# Mutations in an antibody Fv directed at L-rhamnose mutarotase

The target, L-rhamnose mutarotase from Bacteroidota: MKRFCLTLDLKNDPELIKTYEHYHSRQAIWPEVIEGIKACGIYSMDIYRADTRLAMILEAQDDFELDAGFAKMSELPRQKEWAALMNRFQQKPPFAKPGEHWVPMQQIFELYGE

The starting antibody Fv: VH: QVQLQETGGGLVQPGGSMKISCVTSGFTFEDHYMSWVRQSPGKGLEWVAEIQDLSNSYTTYYAPSVKGRFTVSRDDSQNMVYLQMNNLRAEDTGIYYCAQIGKLTYTLEYWGQGTTVTVSS VL: DIVLTQTPLTLPVSPGQRATISCRASQSVSLLELSFLNWYQQKPGQPPKLLVHAASKLQSGVPARFSGSGSGTDFTLTIHPVEPEDFATYYCQQNLFFPWTFGGGTKLEIK

Predicted structure:
């Protein structure tokens, strides 16, 4: 099992933030989003927000790779439409490199690590 | 100052091809999505295409009326947007505007002056 | 495709009066409290100019005599008082679902 932590920002507008959170609720999340995540070998995905900063923690199968996995997910039903909707609310963090969107974070501590 | 200028329009026969261009300045081009919109007396304003930035893999969207015939592209190093138009039809006649999509508004904030494309025998 | 129907097609008014332009969508262009309905002004020989986004949010530099309102399927652009420079064609546009679509326009004319 692999674990990843990624970060992204939201546009600094209260109504955009509220709507972003609404579409991640159980009643508003698109079924195709859930199905796409599972189809790519992701076992869990949690997204946290503080102000405009997001943190995503995902756990996936041992052969999962971020770039290849998200590229495969993007070809599944309705993922292009979901990405277009999400782009209304999201923005890249100021430290993102050219072409980055969700930025992978480095782990700096692990309680039960080797 | 935001500036957009379309070029390359003109007369073309049905079934022909044409490429129009848009040069931009006064904003961070590589961070914005760009769009083409056309206007004709018969159809009014019609959204044609959008091209997104590098962080979204330059993803493109097309109106059904042009999908498969038109290709939008961009060159971030030259601040240019292009529209390749193939298999042109009379109903493609109009003024073609290049527009900057605003980051917060996610709509057509600044427009060029337009270039006229005429598809006629 | 979402069809936007503007009424009236032509609106004659005198300077100083109130102009009210309606835009009706064939299906909702709102998500929760956000409305994806924008207004543009176009003068002869010029490209359209964005006036209002998100139904009611005025663009920088747009005079306060312009206001937008509405939600769901019914939207209004109001100009009060109308000034001589406001005589133009006004378009509504939705940017919720591709393809993005425009209304047919309302020509504001001097009475």
């Amino acid at each position: 099992m692999k674990r990843f932590c990624l970060t992204l920002d939201l546009k600094n507008d209260p109504e955009l933030i509220k709507t972003y959170e609404h579409y991640h609720s159980r009643q508003a999340i698109w079924p195709e989003v859930i199905e796409g995540i599972k189809a790519c070998g992701i076992y869990s995905m949690d997204i946290y927000r503080a102000d405009t900063r997001l943190a995503m923690i995902l756990e996936a199968q041992d052969d999962f790779e971020l770039d290849a996995g998200f590229a495969k997910m993007s070809e599944l039903p309705r993922q292009k439409e979901w990405a277009a909707l999400m782009n209304r609310f999201q923005q890249k963090p100021p430290f993102a490199k050219p072409g980055e969107h969700w930025v992978p974070m480095q782990q700096i501590f692990e309680l039960y690590g080797e | 100052q935001v500036q957009l200028q379309e070029t390359g329009g003109g007369l073309v026969q049905p079934g022909g091809s044409m490429k129009i261009s848009c040069v931009t300045s006064g904003f961070t081009f590589e961070d914005h999505y760009m769009s083409w919109v056309r206007q004709s007396p018969g159809k009014g304003l019609e959204w044609v295409a959008e091209i997104q930035d590098l962080s979204n893999s330059y993803t493109t969207y097309y109106a059904p009326s042009v999908k498969g015939r038109f290709t939008v592209s961009r060159d971030d190093s030259q601040n240019m947007v292009y529209l390749q138009m193939n298999n042109l039809r009379a109903e493609d006649t109009g003024i073609y505007y290049c527009a900057q999509i605003g980051k917060l508004t996610y709509t057509l904030e600044y427009w060029g002056q337009g270039t006229t494309v005429t598809v006629s025998s | 495709d979402i069809v936007l129907t503007q009424t009236p097609l032509t609106l004659p008014v005198s300077p100083g009066q109130r102009a009210t332009i309606s835009c009706r969508a064939s299906q909702s262009v709102s998500l929760l409290e956000l409305s994806f309905l924008n207004w543009y002004q176009q003068k002869p020989g010029q490209p359209p100019k964005l006036l209002v986004h998100a139904a009611s949010k005025l663009q920088s530099g747009v005079p306060a005599r312009f206001s937008g309102s509405g939600s769901g399927t019914d939207f209004t652009l109001t100009i009060h008082p109308v000034e001589p420079e406001d005589f133009a064609t006004y378009y509504c546009q939705q940017n919720l679902f591709f393809p993005w679509t425009f209304g047919g326009g309302t020509k504001l004319e001097i009475k």

Numbering is sequential along each chain, and residues without a chain label belong to the target. The site includes a helical stretch from E15 to Y23, another around N87 and R88, and loops bearing K11, K92 and P98. All structures and all effects on binding are computed, not measured. Each design modifies the current lead, initially the starting Fv, and is compared with it.

## Design 1: heavy-chain L104->Y, light-chain L31->H

Heavy-chain L104 rests against K11, and light-chain L31 against Y23. Exchanging both leucines for polar rings is predicted to be damaging. No reliable binding mode emerges, so either ring could be responsible.

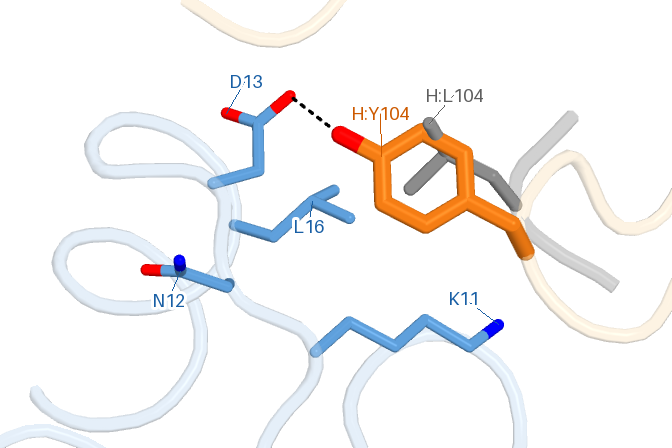
Heavy-chain L104->Y near target K11, D13 and L16, with the old side chain gray, the new one orange and target residues blue. Here and below, any dashes link polar atoms that lie close in one sampled model; the text counts only contacts that most of the models share.

## Design 2: heavy-chain S55->L, light-chain L34->N

Heavy-chain S55 grazes the G99–H101 loop, while light-chain L34 lies across E15, L16 and T19. The modelled interface deteriorates sharply, leaving the Fv's position uncertain. Asparagine may be a poor nonpolar cover for this helix, although the added heavy-chain bulk could also matter.

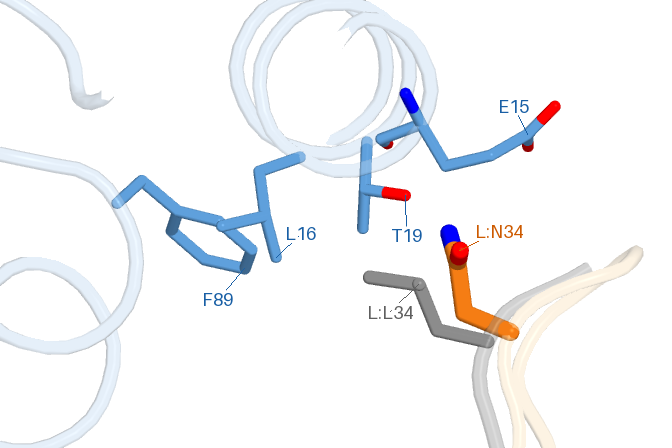
Light-chain L34->N, overlaid on the earlier pose, with target E15, L16 and T19.

## Design 3: light-chain L32->K/F97->Y

Light-chain L32 contacts K18 and H22, whereas light-chain F97 has no stable partner. The pair of mutations is computed to be highly unfavorable and yields no dependable complex. One possible cause is the positive charge introduced beside K18.

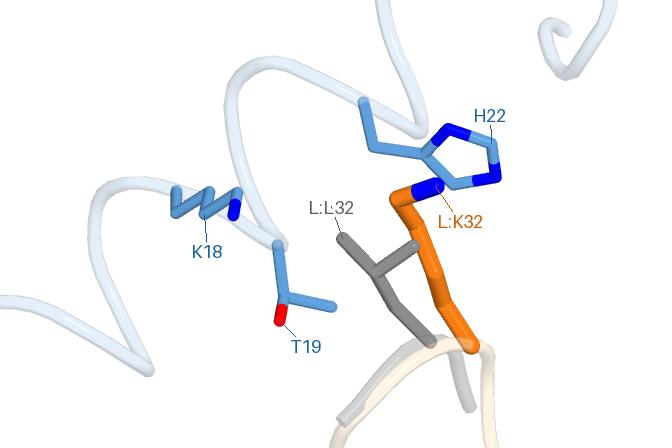
Light-chain L32->K beside target K18, T19 and H22.

## Design 4: heavy-chain D31->G/Y106->K, light-chain L31->S/N95->E

Heavy-chain D31 forms a salt bridge with K92, and light-chain L31 meets Y23. R88 is held by the heavy-chain Y106 ring and a backbone hydrogen bond with light-chain N95. These replacements are predicted to weaken binding greatly. The docking is unresolved, but giving up a salt bridge and nonpolar surface together is plausibly costly.

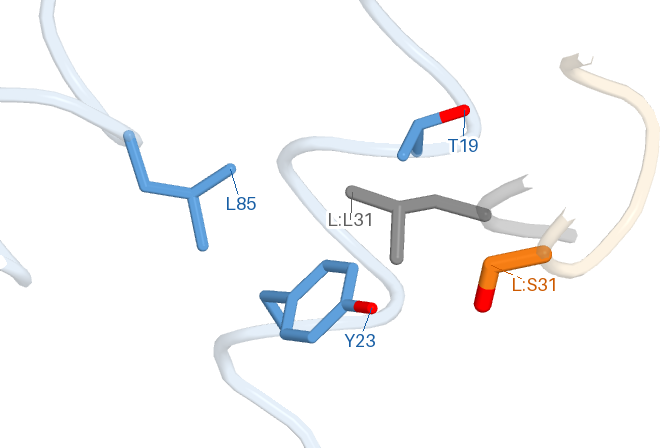
Light-chain L31->S, superimposed on the earlier pose, with target T19, Y23 and L85.

## Design 5: heavy-chain L54->K/S55->A/Y106->G, light-chain L32->I

Heavy-chain L54 covers P98 and G99, with neighboring S55 at that loop's edge. Heavy-chain Y106 leans on R88, and light-chain L32 on K18 and H22. The combination is predicted to be severely damaging, with no settled orientation. Packing may suffer in several places, most obviously where glycine removes an entire ring.

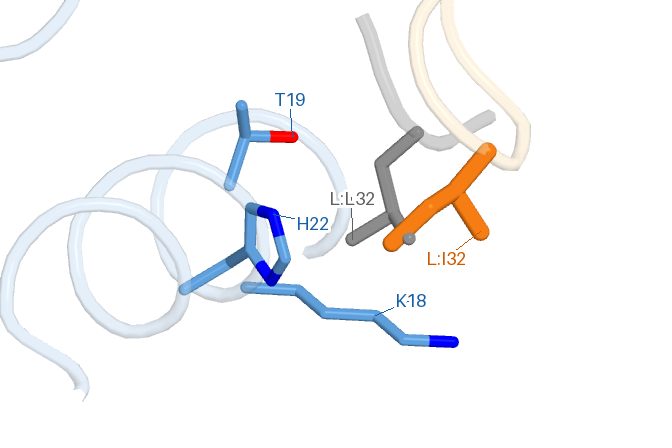
Light-chain L32->I, placed on the earlier pose, with target K18, T19 and H22.

## Design 6: heavy-chain N56->Q, light-chain L32->R/N95->D/F97->Y

Heavy-chain N56 hydrogen-bonds to N87. In the light chain, L32 meets K18 and H22, N95 has its backbone bond to R88, and F97 lacks a steady contact. The modelled interface deteriorates, and its geometry becomes uncertain. A cation near K18 is again a suspect, though not an isolated one.

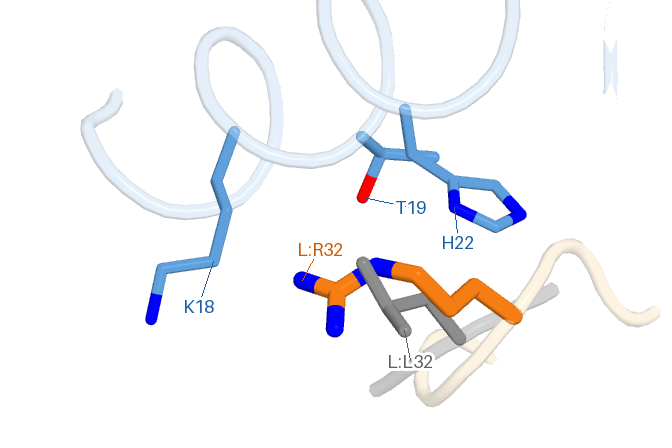
Light-chain L32->R with target K18, T19 and H22.

## Design 7: heavy-chain T59->I/T105->S/Y106->F, light-chain W100->Y

Of these residues, only heavy-chain Y106 consistently touches the target, at R88. The set is predicted to be advantageous and becomes the current lead.

Heavy-chain I59 now reaches K80, heavy-chain F106 spans N87 and R88, and light-chain Y100 hydrogen-bonds to R88. Heavy-chain S105 stays unengaged, while light-chain L32 picks up T19. Lysine and arginine offer long aliphatic stems as well as charged tips, so both nonpolar packing and the new hydroxyl probably help.

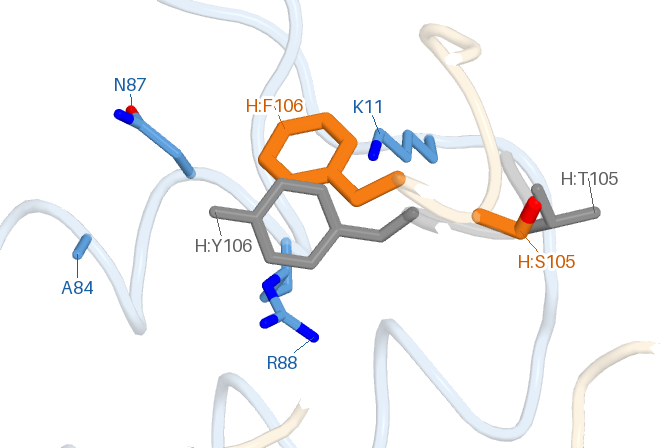
Heavy-chain Y106->F/T105->S with target K11, N87 and R88.

## Design 8: light-chain N95->D/Y100->Q

Both original residues hydrogen-bond to R88, light-chain N95 through the backbone. Mutating them together is computed to be very unfavorable, and no credible complex remains. Glutamine may be unable to reproduce the tyrosine's reach and rigidity, though the aspartate's share is unknown.

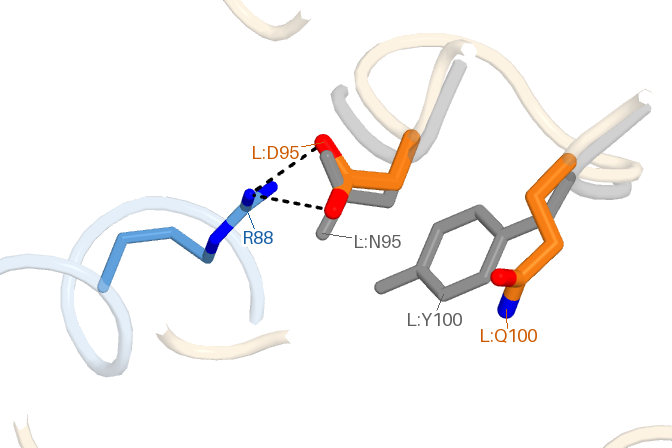
Light-chain N95->D/Y100->Q around target R88.

## Design 9: heavy-chain D31->E, light-chain L31->Y/L32->F/L96->V

Heavy-chain D31 pairs with K92. In the light chain, L31 touches Y23, L32 touches T19 and H22, and L96 makes a backbone hydrogen bond with R88. Binding is predicted to weaken markedly. Without a trustworthy structure, crowding of the helix by adjacent aromatic rings is only a conjecture.

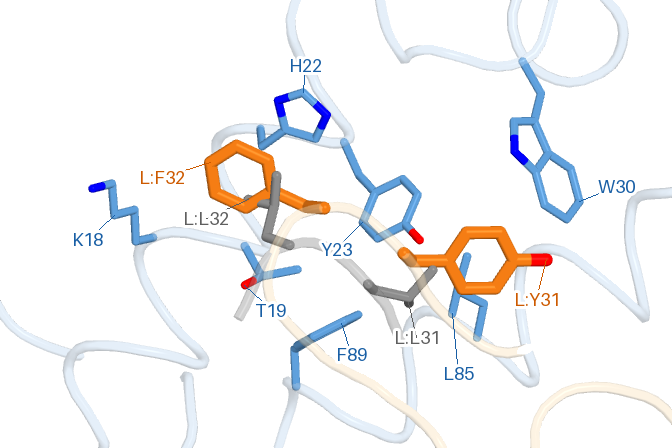
Light-chain L31->Y/L32->F facing target K18, T19, H22 and Y23.

## Design 10: heavy-chain F106->N, light-chain N95->D

Heavy-chain F106 lies over N87 and R88, and light-chain N95 has a backbone bond to R88. The mutations are predicted to be tolerated, with little net change, and the current lead stays.

Light-chain D95 adds a salt bridge to R88, while heavy-chain N106 contacts R88 but not N87. Elsewhere, heavy-chain contacts form with N87 and K80, but heavy-chain S55 leaves G99 and light-chain L96 loses its R88 bond. Gains and losses appear to cancel. The aspartate's acceptance here casts suspicion on light-chain Y100->Q in design 8.

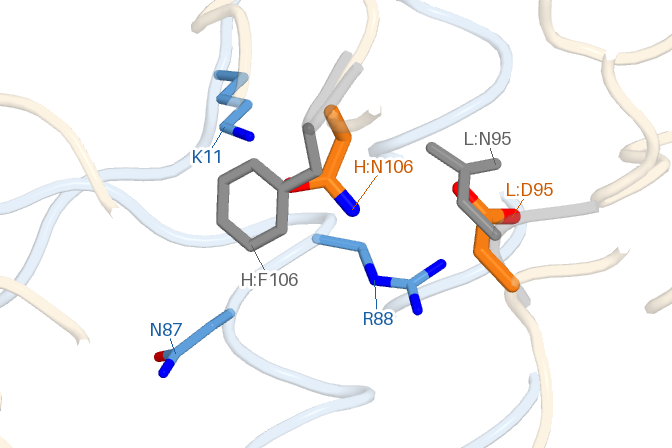
Heavy-chain F106->N and light-chain N95->D with target N87 and R88.

## Design 11: heavy-chain N56->Q/L104->Q

Heavy-chain N56 hydrogen-bonds to N87, while heavy-chain L104 lies along K11 and makes a backbone bond with it. The modelled interface improves, and both glutamines are carried forward.

Heavy-chain Q56 bonds to H101 as well as N87, and heavy-chain Q104 preserves the K11 contacts. The longer amide at position 56 seems to bridge two parts of the site, which suggests that design 6 suffered from its light-chain mutations.

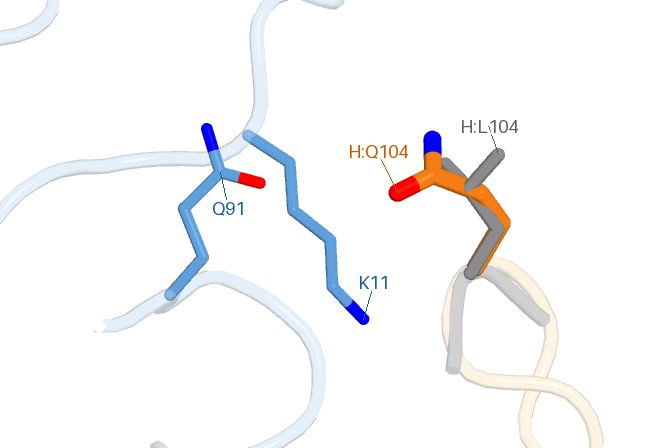
Heavy-chain L104->Q near target K11 and Q91.

## Design 12: heavy-chain Q104->E, light-chain L31->F/L32->R/L96->M

Heavy-chain Q104 engages K11. Light-chain L31 sits against Y23 and L85, light-chain L32 against T19 and H22, and light-chain L96 has its backbone bond to R88. This design is predicted to be strongly damaging and cannot be placed reliably. It repeats two possible liabilities, a ring at light-chain 31 and a cation at 32.

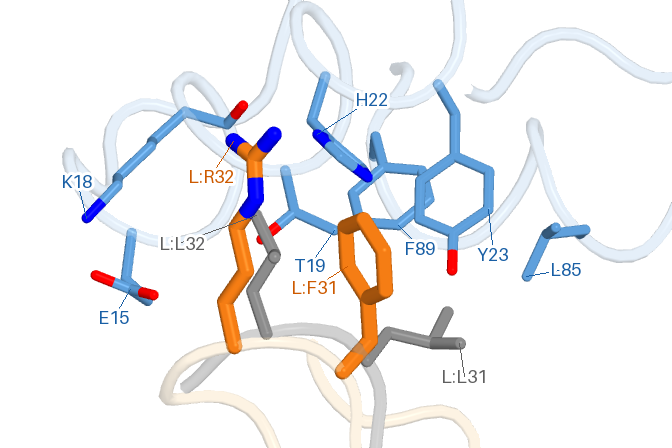
Light-chain L31->F/L32->R, mapped onto the earlier pose, with target K18, T19, H22 and Y23.

## Design 13: heavy-chain Y33->F/K103->Y, light-chain L31->V/F98->I

Heavy-chain Y33 hydrogen-bonds to N87, and heavy-chain K103 makes a backbone bond with K11. Light-chain L31 contacts Y23 and L85, and light-chain F98 contacts A84. Together the mutations are predicted to strengthen binding, giving a new current lead.

Heavy-chain Y103 keeps the backbone bond, stacks along K11 and Q91, and hydrogen-bonds to Q91, although heavy-chain Q104 loses its K11 bond. Heavy-chain F33 rests on N87. Light-chain V31 fits against T19 and Y23, while light-chain I98 only brushes A84, which heavy-chain Y61 now covers. Replacing a cation beside K11 with a ring may contribute, as may valine's compact, nonpolar shape.

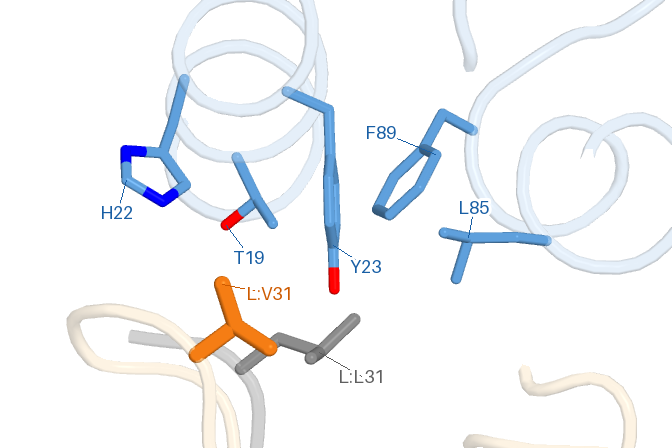
Light-chain L31->V with target T19, Y23 and L85.

## Design 14: light-chain L34->P/F97->G

Light-chain L34 covers E15, L16 and T19, and light-chain F97 skims Y23, W30 and L85. The result is computed to be unfavorable, so neither mutation is retained.

Light-chain P34 keeps the same partners, but light-chain G97 has none. Heavy-chain L54 loses P98, even as other heavy-chain contacts form. The contacts give no clear explanation, and proline and glycine may instead alter loop shape or flexibility.

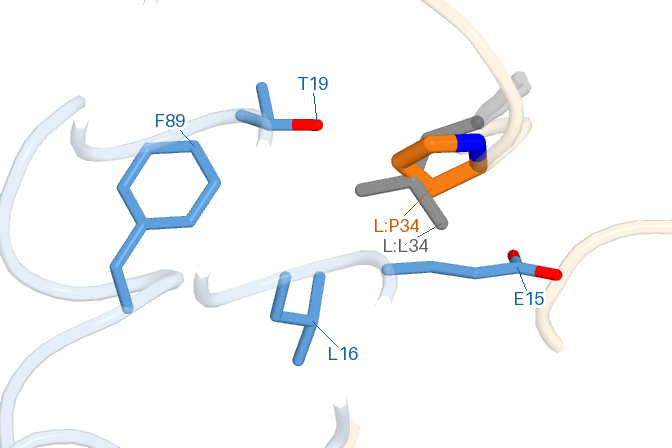
Light-chain L34->P against target E15, L16 and T19.

## Design 15: heavy-chain Q52->E/G102->D

Heavy-chain Q52 hydrogen-bonds to N87, while heavy-chain G102 has no lasting contact. Introducing the two acids is predicted to be advantageous, and this becomes the current lead.

Heavy-chain E52 retains the N87 bond, and heavy-chain D102 remains unengaged. Heavy-chain Y61 gains a bond to the A84 backbone, and light-chain F97 settles on L85. Negative charge may complement this lysine-rich site, but neither acid forms a salt bridge, so the cause is uncertain.

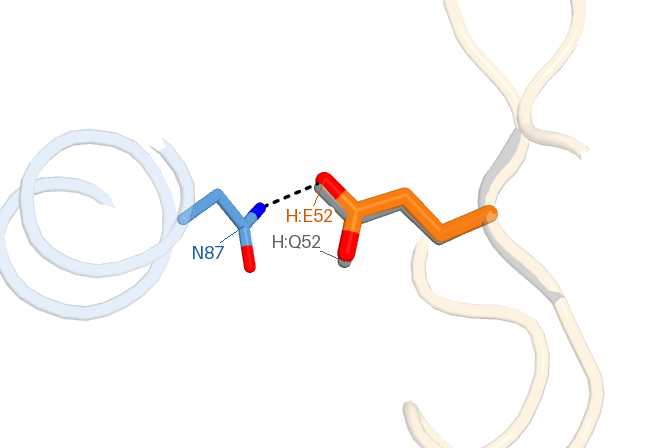
Heavy-chain Q52->E beside target N87.

## Design 16: heavy-chain E52->L/S55->Y/I59->Q/Y103->Q

In the heavy chain, E52 bonds to N87, S55 lightly touches K92 and G99–H101, I59 meets K80, and Y103 engages K11, Q90 and Q91. The changes are predicted to be tolerated, without a clear gain, and are not carried forward.

Heavy-chain Y55 spreads over K92 and A96–P98, with backbone bonds to E100 and H101, and heavy-chain Q59 still meets K80. However, heavy-chain L52 gives up the N87 bond, and heavy-chain Q103 keeps only its backbone bond to K11. Wider loop coverage apparently offsets these losses.

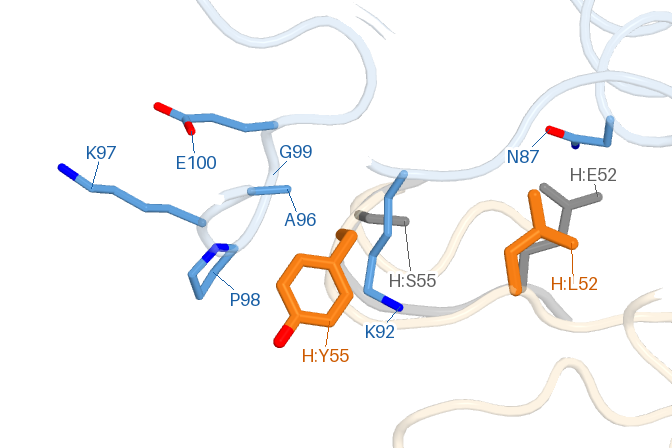
Heavy-chain S55->Y/E52->L with target N87, K92 and A96–E100.

## The resulting Fv

Design 15 is the best overall, combining the mutations of designs 7, 11, 13 and 15. Its interface is modelled with confidence, and it is predicted to bind far more strongly than the starting Fv.

Its sequence: VH: QVQLQETGGGLVQPGGSMKISCVTSGFTFEDHFMSWVRQSPGKGLEWVAEIEDLSQSYITYYAPSVKGRFTVSRDDSQNMVYLQMNNLRAEDTGIYYCAQIDYQSFTLEYWGQGTTVTVSS VL: DIVLTQTPLTLPVSPGQRATISCRASQSVSVLELSFLNWYQQKPGQPPKLLVHAASKLQSGVPARFSGSGSGTDFTLTIHPVEPEDFATYYCQQNLFIPYTFGGGTKLEIK

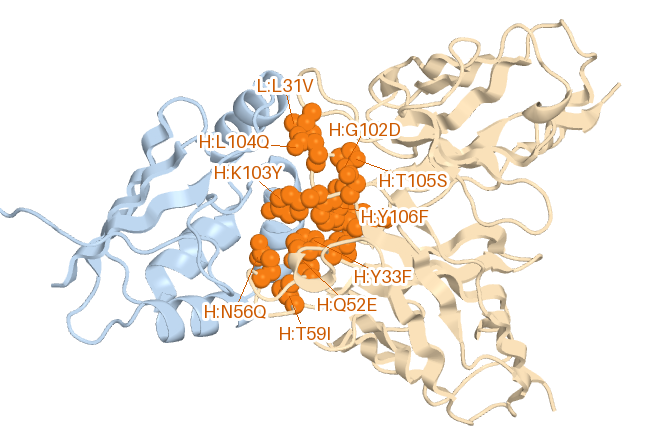
The final complex, with the target pale blue, the binder pale orange and side chains that differ from the start as orange spheres.

## What the target asks of a binder

The predictions favor surrounding N87 and R88 with both rings and hydrogen-bonding groups. N87 accepts polar side chains at heavy-chain 52 and 56 and phenylalanine at heavy-chain 33. R88 is enclosed by aromatics at heavy-chain 106 and light-chain 36 and 100, with a backbone bond from light-chain 95.

Along the E15–Y23 helix, the models favor modest aliphatic residues: valine at light-chain 31 and leucines at 32 and 34. The periphery is served by heavy-chain D31 at K92, L54 at P98, I59 and Y61 at K80, and Y103 at K11.

The changes to avoid are rings or polar residues at light-chain 31, cations at light-chain 32, and loss of light-chain L34 or Y100. Because every design combines mutations, these predicted preferences are firmer for the combinations than for any single residue.